# Substitutions in a minibinder against a winged helix DNA-binding domain-containing protein

The target was a winged helix DNA-binding domain-containing protein from Sphingomonadaceae.

Target sequence: MPHRSFARMESCRKLVTMRKTLGDALGYRHCASPIWDMLLELYVAEREKRIVYLWSLCSFANVPFSTACRKVTEMEEIGLVRRNLEHRDRRGVEVTLTDNGEALIASVLDRFAEI

Starting binder sequence: MTIRERLKAKYEKKAEEEPIETVSELMEAMMEVMDEVYEEVFEENEDLDEDELLLEFAETVDEVYREAIREFRARKQ

Structure prediction before any mutation:
């Protein structure tokens, strides 16, 4: 296991806190970052062993659900996430990070830790 | 029943069973309702373009959610 796993989660928590601070101060409409916010949630959920379903994920985007849904489609098209359409669970469509999505988030978190 | 009708009916039933006191509770209730309705609608329309179904569902959810929030805040006044 990489020695950076703890540092990455620490950085992730700081980024989540920063996003909330900005949203509270500016209004989420003025600083929305739906793709980033959804990617952070997916990263956290994997470490917490939680399954993330499409609509729950969209609620973290801080934009209307239809906008967030389109962003999930975009993320899948560029290979950052995968929608699991094989329905073994009646709770809906699972969304997970791909290897590329995981690597992208990890690299950003590593860069953030250098600051 | 339309997606809208299903969402509203299930949300109203859930709100009756567990009174909603905060916006966070409303959001959680709506999310559970969305999951249930999506499963029903998806199973009924397995032969459709999933991306189109997801978009229609999401737009309907936006409408129903905003109406529920407006109503909730009016009751708290």
């Amino acid at each position: 296991m990489p020695h950076r796993s703890f540092a990455r989660m620490e950085s992730c928590r700081k980024l989540v806190t920063m996003r909330k601070t900005l949203g509270d101060a500016l209004g989420y409409r003025h600083c929305a970052s739906p793709i980033w916010d959804m990617l952070l949630e997916l990263y956290v959920a994997e470490r917490e062993k939680r399954i993330v379903y499409l609509w729950s994920l969209c609620s973290f985007a801080n934009v209307p659900f239809s906008t967030a849904c389109r962003k999930v489609t975009e993320m899948e098209e560029i290979g950052l996430v995968r929608r699991n359409l094989e329905h073994r669970d009646r709770r809906g469509v699972e969304v997970t990070l791909t290897d590329n999505g995981e690597a992208l988030i990890a690299s950003v978190l590593d860069r953030f830790a250098e600051i | 029943m339309t997606i809208r009708e299903r969402l509203k009916a299930k949300y109203e039933k859930k709100a009756e069973e567990e009174p909603i006191e905060t916006v966070s509770e409303l959001m959680e209730a709506m999310m559970e309702v969305m999951d249930e309705v999506y499963e029903e609608v998806f199973e009924e329309n397995e032969d459709l373009d999933e991306d189109e179904l997801l978009l229609e569902f999401a737009e309907t959810v936006d409408e129903v959610y905003r109406e529920a929030i407006r109503e909730f805040r009016a009751r708290k006044q």

All structures and outcomes described here were predicted by computation and assessed at the binding interface, rather than measured.

## Design 1: E39F, D51N and E52D

In the starting binder, Glu39 on helix 2 lay against target Arg91. On helix 3, Asp51 formed a salt bridge with target Arg83, while Glu52 had no lasting contact. With all three replaced, the design was far more likely to bind, by the model, and became the parent sequence.

Phe39 rested on target Arg90, Asn51 hydrogen-bonded to target Arg83, and Asp52 remained uninvolved. Binder Tyr38 lost touch with target Val93. An aromatic ring can pack well against arginine, which may explain the gain, but the substitutions came together and none can take sole credit.

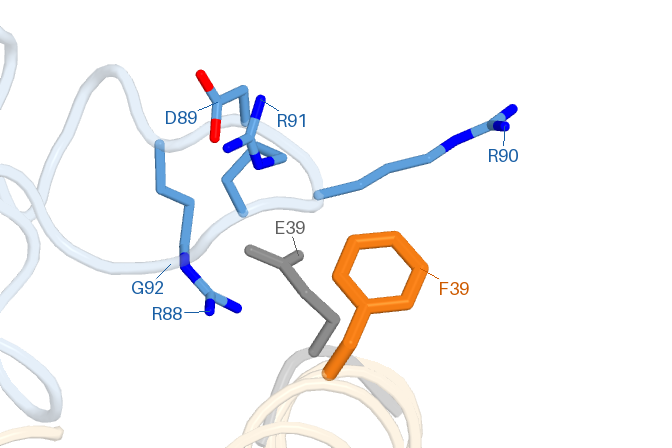
E39F beside target Arg88 through Gly92, with the old side chain in gray, the new one in orange and target residues in blue. In every panel, a dashed line is a polar contact in that particular model; some don't hold up in repeat predictions, and the text doesn't count them.

## Design 2: F42L and L54R

Binder Phe42 touched target Arg88, and binder Leu54 sat against the target's own Leu54 and Trp55. Replacing both was expected to hurt badly, so the parent sequence stayed.

The model could not place this binder reliably. A plausible cause is that arginine brought a long, charged side chain into a hydrophobic contact, although losing the ring at position 42 may have contributed.

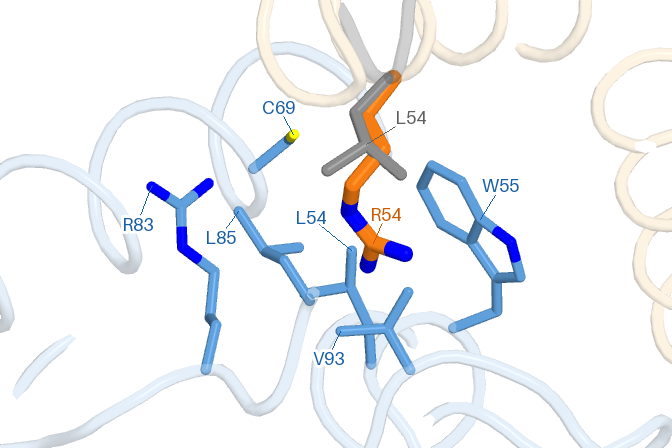
L54R overlaid on the parent's pose, near target Leu54, Trp55, Arg83 and Val93.

## Design 3: N51W

Tryptophan replaced binder Asn51, the hydrogen-bonding partner of target Arg83. This substitution alone made the design far less likely to bind, by the model.

No dependable bound arrangement emerged. The bulky indole may not fit a site that had accommodated the much smaller aspartate and asparagine.

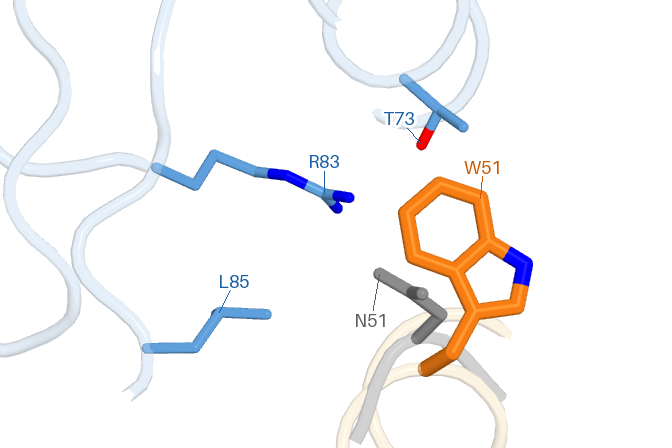
N51W overlaid on the parent's pose, with target Thr73, Arg83 and Leu85.

## Design 4: F57D

Binder Phe57, on helix 3, packed against target Trp55. Changing it to aspartate was expected to hurt greatly.

The binder's placement became uncertain, leaving no new contacts to interpret. Aspartate offers little nonpolar surface and is costly to remove from water, so it was probably a poor partner for the tryptophan ring.

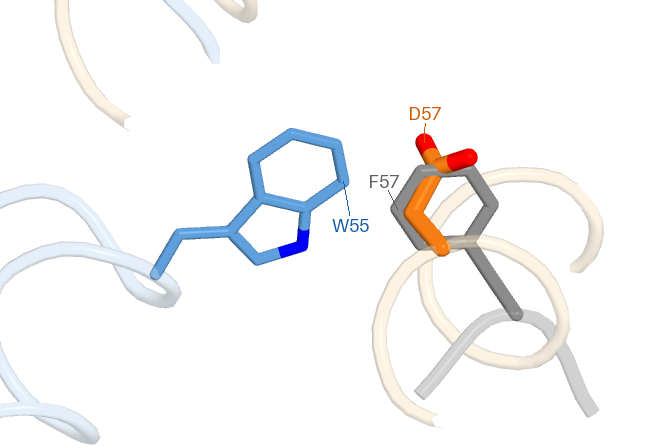
F57D next to target Trp55.

## Design 5: F39L and L54E

These substitutions replaced binder Phe39, which lay on target Arg90, and binder Leu54, which met target Leu54 and Trp55. By the model, binding became much less likely.

Leu39 only grazed target Arg88, Arg90 and Gly92. Glu54 still touched target Leu54 and formed a salt bridge with target Arg83, but no longer reached Trp55. The new ion pair apparently could not make up for the packing lost at the two positions.

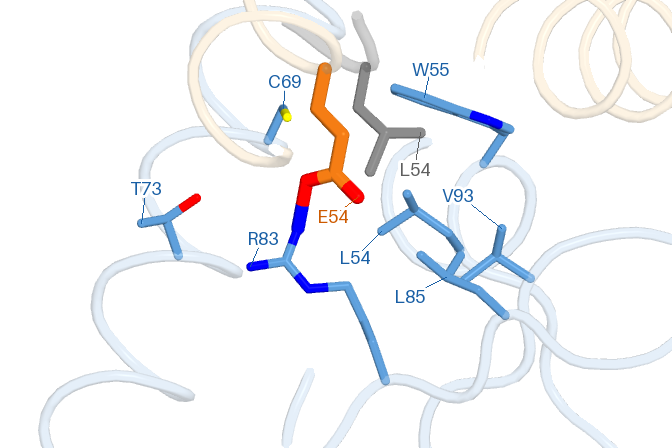
L54E among target Leu54, Trp55, Arg83 and Leu85.

## Design 6: F57A

Binder Phe57, the aromatic neighbor of target Trp55, was cut back to alanine. The result was far less likely to bind, by the model.

Ala57 made no consistent contact. Binder Met34 also lost target Phe65, and binder Tyr38 lost target Trp55, although binder Asp35 gained a hydrogen bond to Trp55 and binder Ala58 reached target Cys69. Because alanine adds no charge, this suggests that losing the ring was damaging in itself.

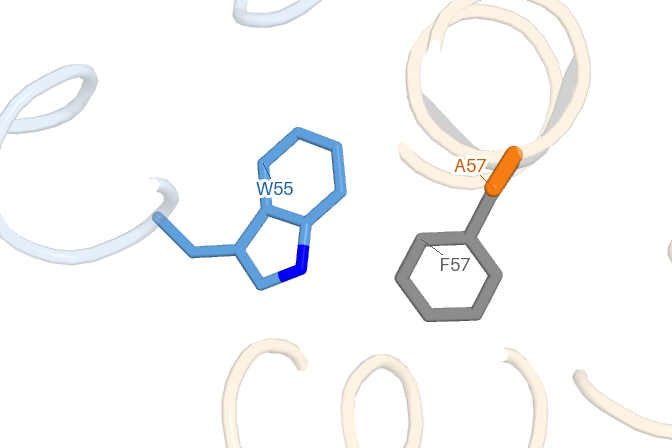
F57A next to target Trp55.

## Design 7: F39Y and F42K

Binder Phe39 and Phe42 lay against a target loop, at Arg90 and Arg88 respectively. Exchanging them for tyrosine and lysine was expected to hurt.

Tyr39 kept the packing on target Arg90 and added a hydrogen bond, but Lys42 placed a positive charge near target Arg88. Binder Met31 and Tyr38 both lost target Trp55, and Met31 also left target Phe65. Charge repulsion and the lost packing may have outweighed the added bond.

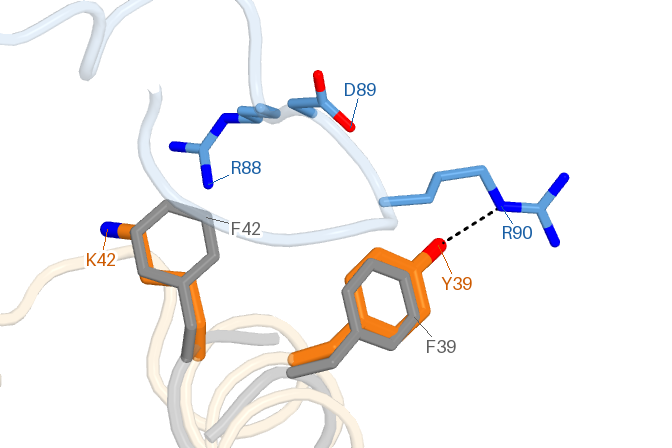
F39Y and F42K with target Arg88, Asp89 and Arg90.

## Design 8: F57Y and E59L

In the parent sequence, Phe57 contacted target Trp55 and Glu59 made a salt bridge with target Arg70. With tyrosine and leucine in their places, the model judged binding less likely.

The binder shifted: Leu59 met target Phe60, while Tyr57 found no regular partner. Binder Met31 and Tyr38 came away from target Trp55. Either the added hydroxyl or the loss of the salt bridge could have unsettled the original arrangement.

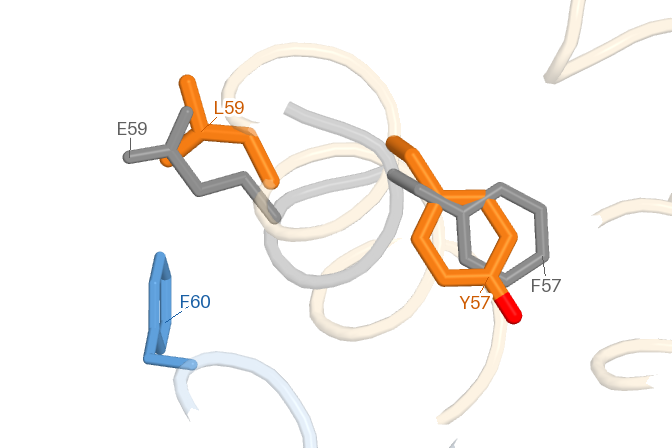
E59L and F57Y with target Phe60, the parent binder overlaid on the new pose.

## Design 9: F39M, L54K and F57Y

This design changed binder Phe39, which touched target Arg90, together with binder Leu54 and Phe57, which both touched target Trp55. The combination was expected to hurt severely.

The binder adopted a different pose. Met39 brushed target Arg29, Lys54 hydrogen-bonded to target Asn62, and Tyr57 lay on target Phe65. Altering two partners of Trp55 at once may have removed much of what held helix 3 in place.

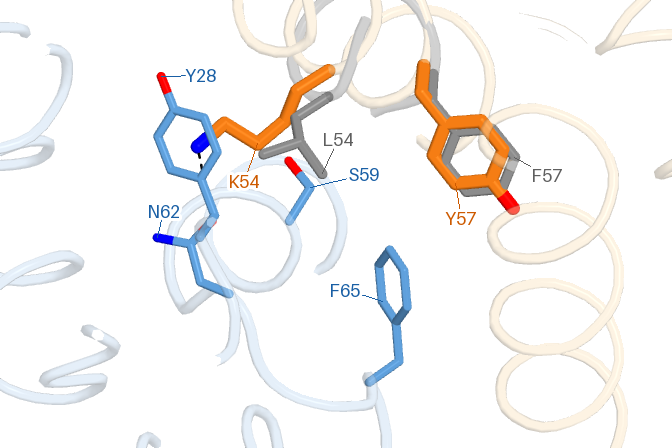
L54K and F57Y with target Tyr28, Ser59, Asn62 and Phe65, the parent binder overlaid on the new pose.

## Design 10: M34L, L55M and F57N

Binder Met34 spanned target Trp55 and Phe65, binder Leu55 rested on target Ser66 and Arg70, and binder Phe57 adjoined Trp55. Substituting all three left the design much less likely to bind, by the model.

There was no trustworthy pose to examine. Given the earlier results at position 57, asparagine there could account for the loss, so little can be learned about the two milder substitutions.

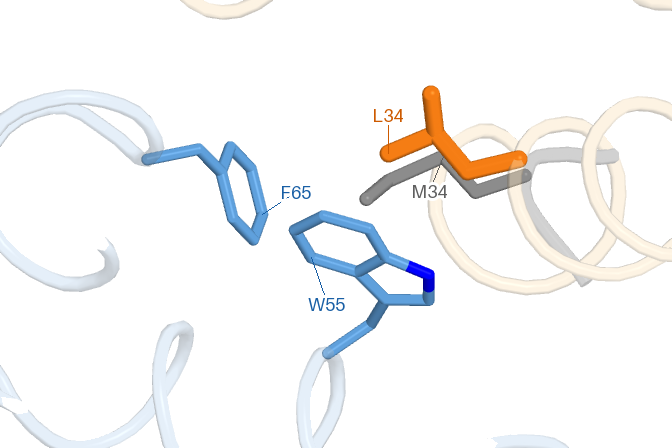
M34L overlaid on the parent's pose, with target Trp55 and Phe65.

## Design 11: F57I, A58I and D62H

Binder Phe57 touched target Trp55, and binder Ala58 tucked against target Trp55, Phe65 and Ser66. Binder Asp62 lay against target Pro64 and Phe65, hydrogen-bonding to the backbone of Phe65 and Ser66 and to the Ser66 side chain. Replacing the three was expected to do great harm.

The model found no convincing placement. Isoleucine may have crowded the space at position 58, and histidine probably could not reproduce the way a carboxylate accepts hydrogen bonds from neighboring backbone amides.

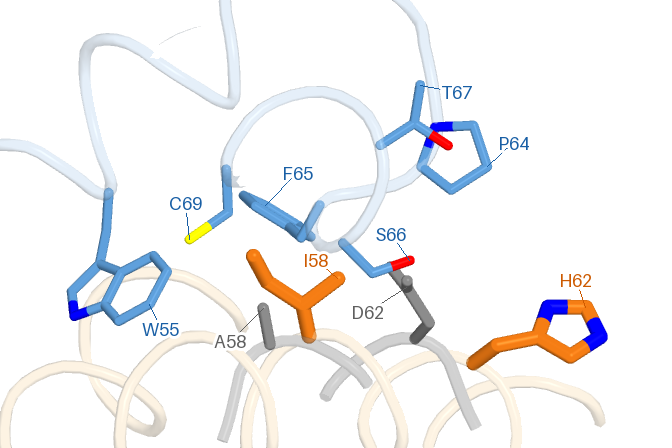
A58I and D62H overlaid on the parent's pose, near target Trp55, Pro64, Phe65 and Ser66.

## Design 12: M27K

Binder Met27, on helix 2, leaned on target Phe65. Lysine at this position was expected to help, and the design became the new parent sequence.

Lys27 packed against target Ser59 and hydrogen-bonded to its backbone. Farther away, binder Phe42 moved from target Arg88 to His87, binder Glu43 gained a salt bridge with target Arg90, and binder Glu50 hydrogen-bonded to target His87. Lysine keeps a long aliphatic stem while adding a hydrogen-bond donor, which seems to suit this site, though the distant adjustments may also have mattered.

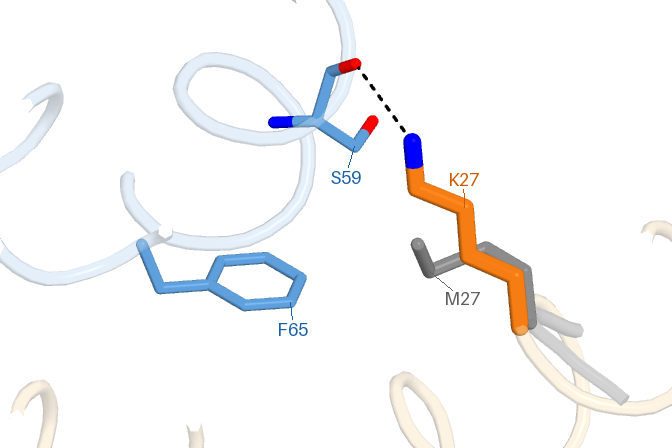
M27K with target Ser59 and Phe65.

## Design 13: M31R, F42V and V61Q

In the new parent sequence, Met31 contacted target Ser56, Ser59 and Phe65, Phe42 met target His87, and Val61 touched target Phe65. By the model, the triple substitution made binding far less likely.

The pose moved. Arg31 lay on target Phe60 and paired with target Glu41, but also approached the like charge of target Arg50. Val42 touched target Arg90, and Gln61 stayed on Phe65. Binder Thr22 and Val23 picked up contacts, while binder Lys27, Met34 and Phe39 lost earlier ones. A long, charged residue at position 31 may have been incompatible with the parent's fit.

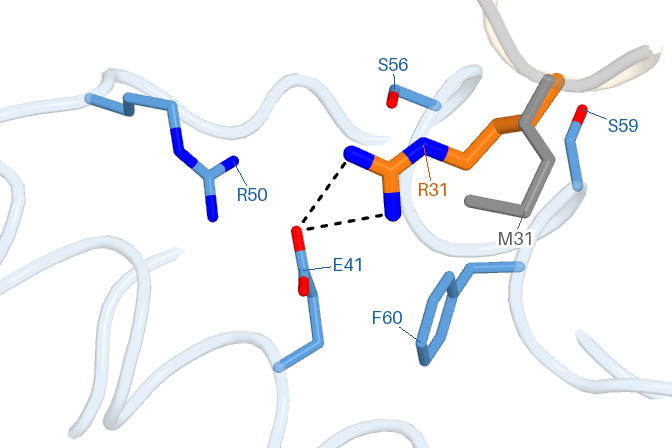
M31R with target Glu41, Arg50, Ser56, Ser59 and Phe60, the parent binder overlaid on the new pose.

## Design 14: M31V and E43D

Two binder side chains were shortened: Met31, against target Ser56, Ser59 and Phe65, and Glu43, paired with target Arg90. This design was more likely to bind, by the model, and was carried forward as the parent sequence.

Val31 packed against target Trp55, Ser56 and Phe65, and Asp43 preserved the salt bridge. Binder Tyr65 now reached target Phe65, while binder Glu50 lost its packing on target His87. Compact valine may have let the helices settle better around the target's rings, but neither substitution was tested alone.

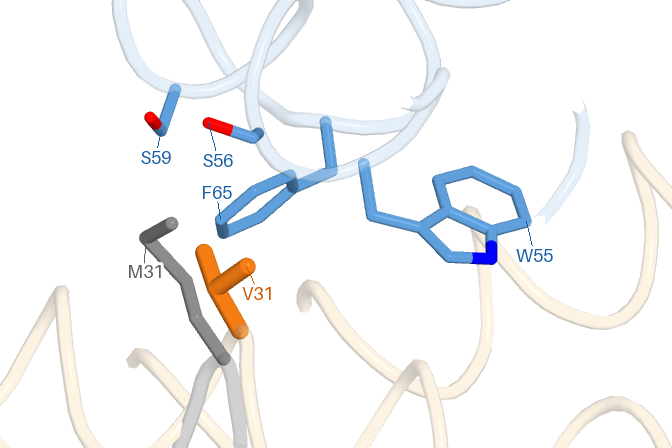
M31V with target Trp55, Ser56, Ser59 and Phe65.

## Design 15: A58E, E59R and D62K

Binder Ala58 nestled among target Trp55, Phe65, Ser66 and Cys69. Binder Glu59 touched target Ser66, and binder Asp62 held the target backbone at Phe65 and Ser66. Together, the substitutions were expected to hurt a great deal.

No reliable complex was predicted. Glutamate probably put bulk and charge into a tight space, and lysine at position 62 cannot accept the hydrogen bonds that aspartate did.

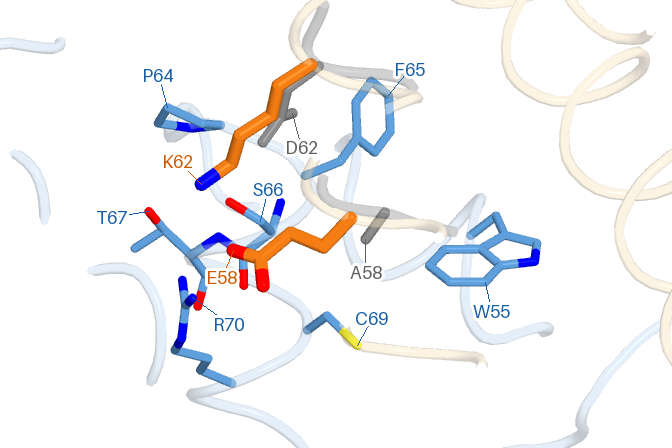
A58E and D62K overlaid on the parent's pose, near target Trp55, Phe65, Ser66 and Cys69.

## Design 16: M34G and L55I

Binder Met34 bridged target Trp55 and Phe65, while binder Leu55 lay along target Ser66 and Arg70. With glycine and isoleucine there, the model rated binding much less likely.

Gly34 made a backbone hydrogen bond to target Trp55, and Ile55 touched target Cys69 and Arg70. Binder Asp35 and Tyr38 gained contacts, but binder Ala58 lost target Phe65. Glycine is the likelier culprit, since it removes side-chain packing and tends to destabilize helices, although L55I may share the blame.

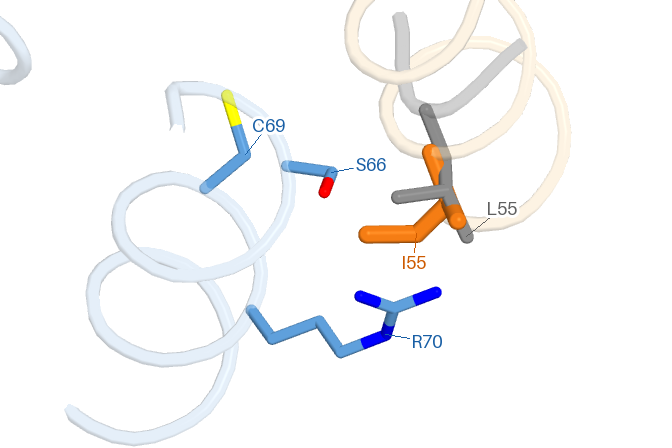
L55I with target Ser66, Cys69 and Arg70.

## Design 17: N51D, L55I and V61A

Binder Asn51 hydrogen-bonded to target Arg83, binder Leu55 touched target Ser66 and Arg70, and binder Val61 met target Phe65. Changing all three was expected to hurt.

Asp51 only skimmed target Arg83, without recovering the starting design's salt bridge. Ile55 kept target Arg70 alone, and Ala61 scarcely reached target Phe65. Binder Asp35 gained hydrogen bonds to the target backbone, but binder Val31 lost target Trp55 and the Leu54 residues of the two chains parted. Looser hydrophobic packing is a reasonable explanation.

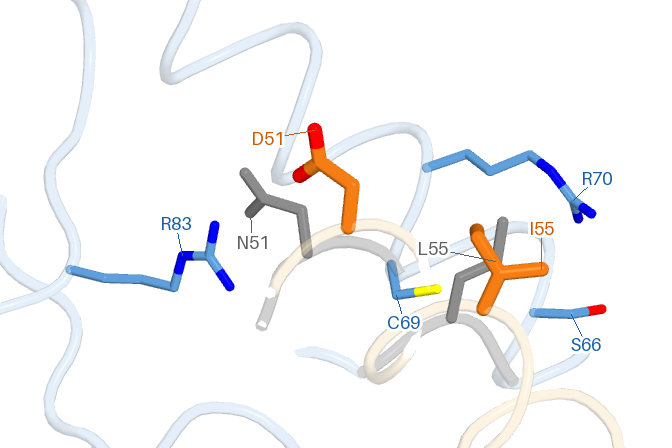
L55I and N51D with target Ser66, Cys69, Arg70 and Arg83.

## Design 18: F42L

Leucine replaced binder Phe42, which rested against target His87. By the model, the design was less likely to bind.

Leu42 made only glancing contact with target Leu85 and Val93. Binder Asp35 again bonded to the target backbone, while binder Val31, Asn51 and Leu54 lost contacts. The flat ring probably braced the target loop better than leucine could. The loss was smaller than in design 2, hinting that L54R did additional harm there, though the parent sequences differed.

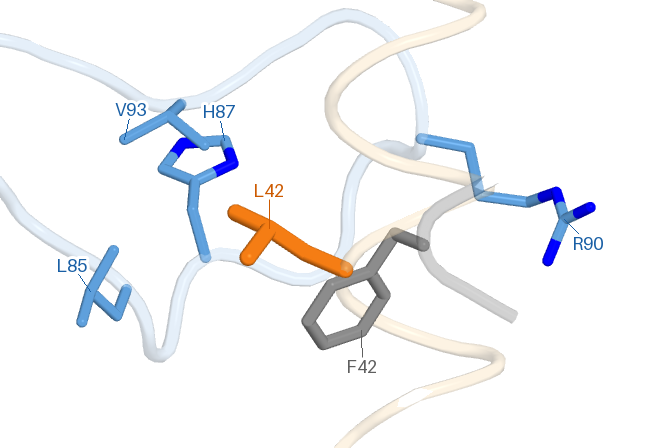
F42L with target Leu85, His87, Arg90 and Val93.

## The best design

Design 14 was the best overall, and far more likely to bind than the starting sequence, by the model. It carried M27K, M31V, E39F, E43D, D51N and E52D.

Final binder sequence: MTIRERLKAKYEKKAEEEPIETVSELKEAMVEVMDEVYFEVFDENEDLDENDLLLEFAETVDEVYREAIREFRARKQ

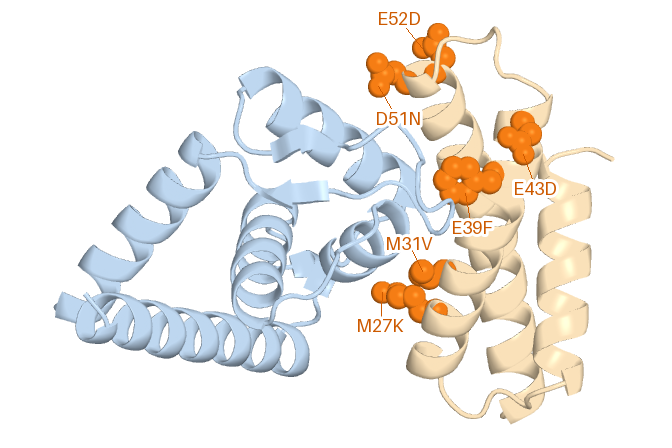
The whole final complex, with the target in pale blue, the binder in pale orange and the side chains that differ from the start as orange spheres.

## What this target wants from a binder

The predictions favor a close hydrophobic fit around target Trp55 and Phe65, supplied by binder Val31 and Met34 on helix 2 and Leu54, Phe57, Ala58, Val61 and Tyr65 on helix 3. The evidence is clearest for Phe57, where single substitutions were very costly. The preferences for nonpolar residues at 31, 34, 54 and 61 and a small one at 58 rest on combined substitutions.

Around that core, they favor polar binder residues with specific partners: Lys27 for the backbone of target Ser59, Asp62 for the backbone of target Phe65 and Ser66, a small residue such as Asn51 for target Arg83, and an acid at 43 for target Arg90. Aromatic rings at binder positions 39 and 42 appear to suit the target loop bearing His87 and Arg90.

The predictions argue against removing the ring at binder position 42 or 57, or placing tryptophan at 51. With less certainty, they also disfavor charge at 31, 54 or 58, lysine at 42, glycine at 34 and replacing Asp62. New salt bridges and hydrogen bonds did not rescue designs that gave up packing against the target's Trp55 and Phe65 from the binder's core positions.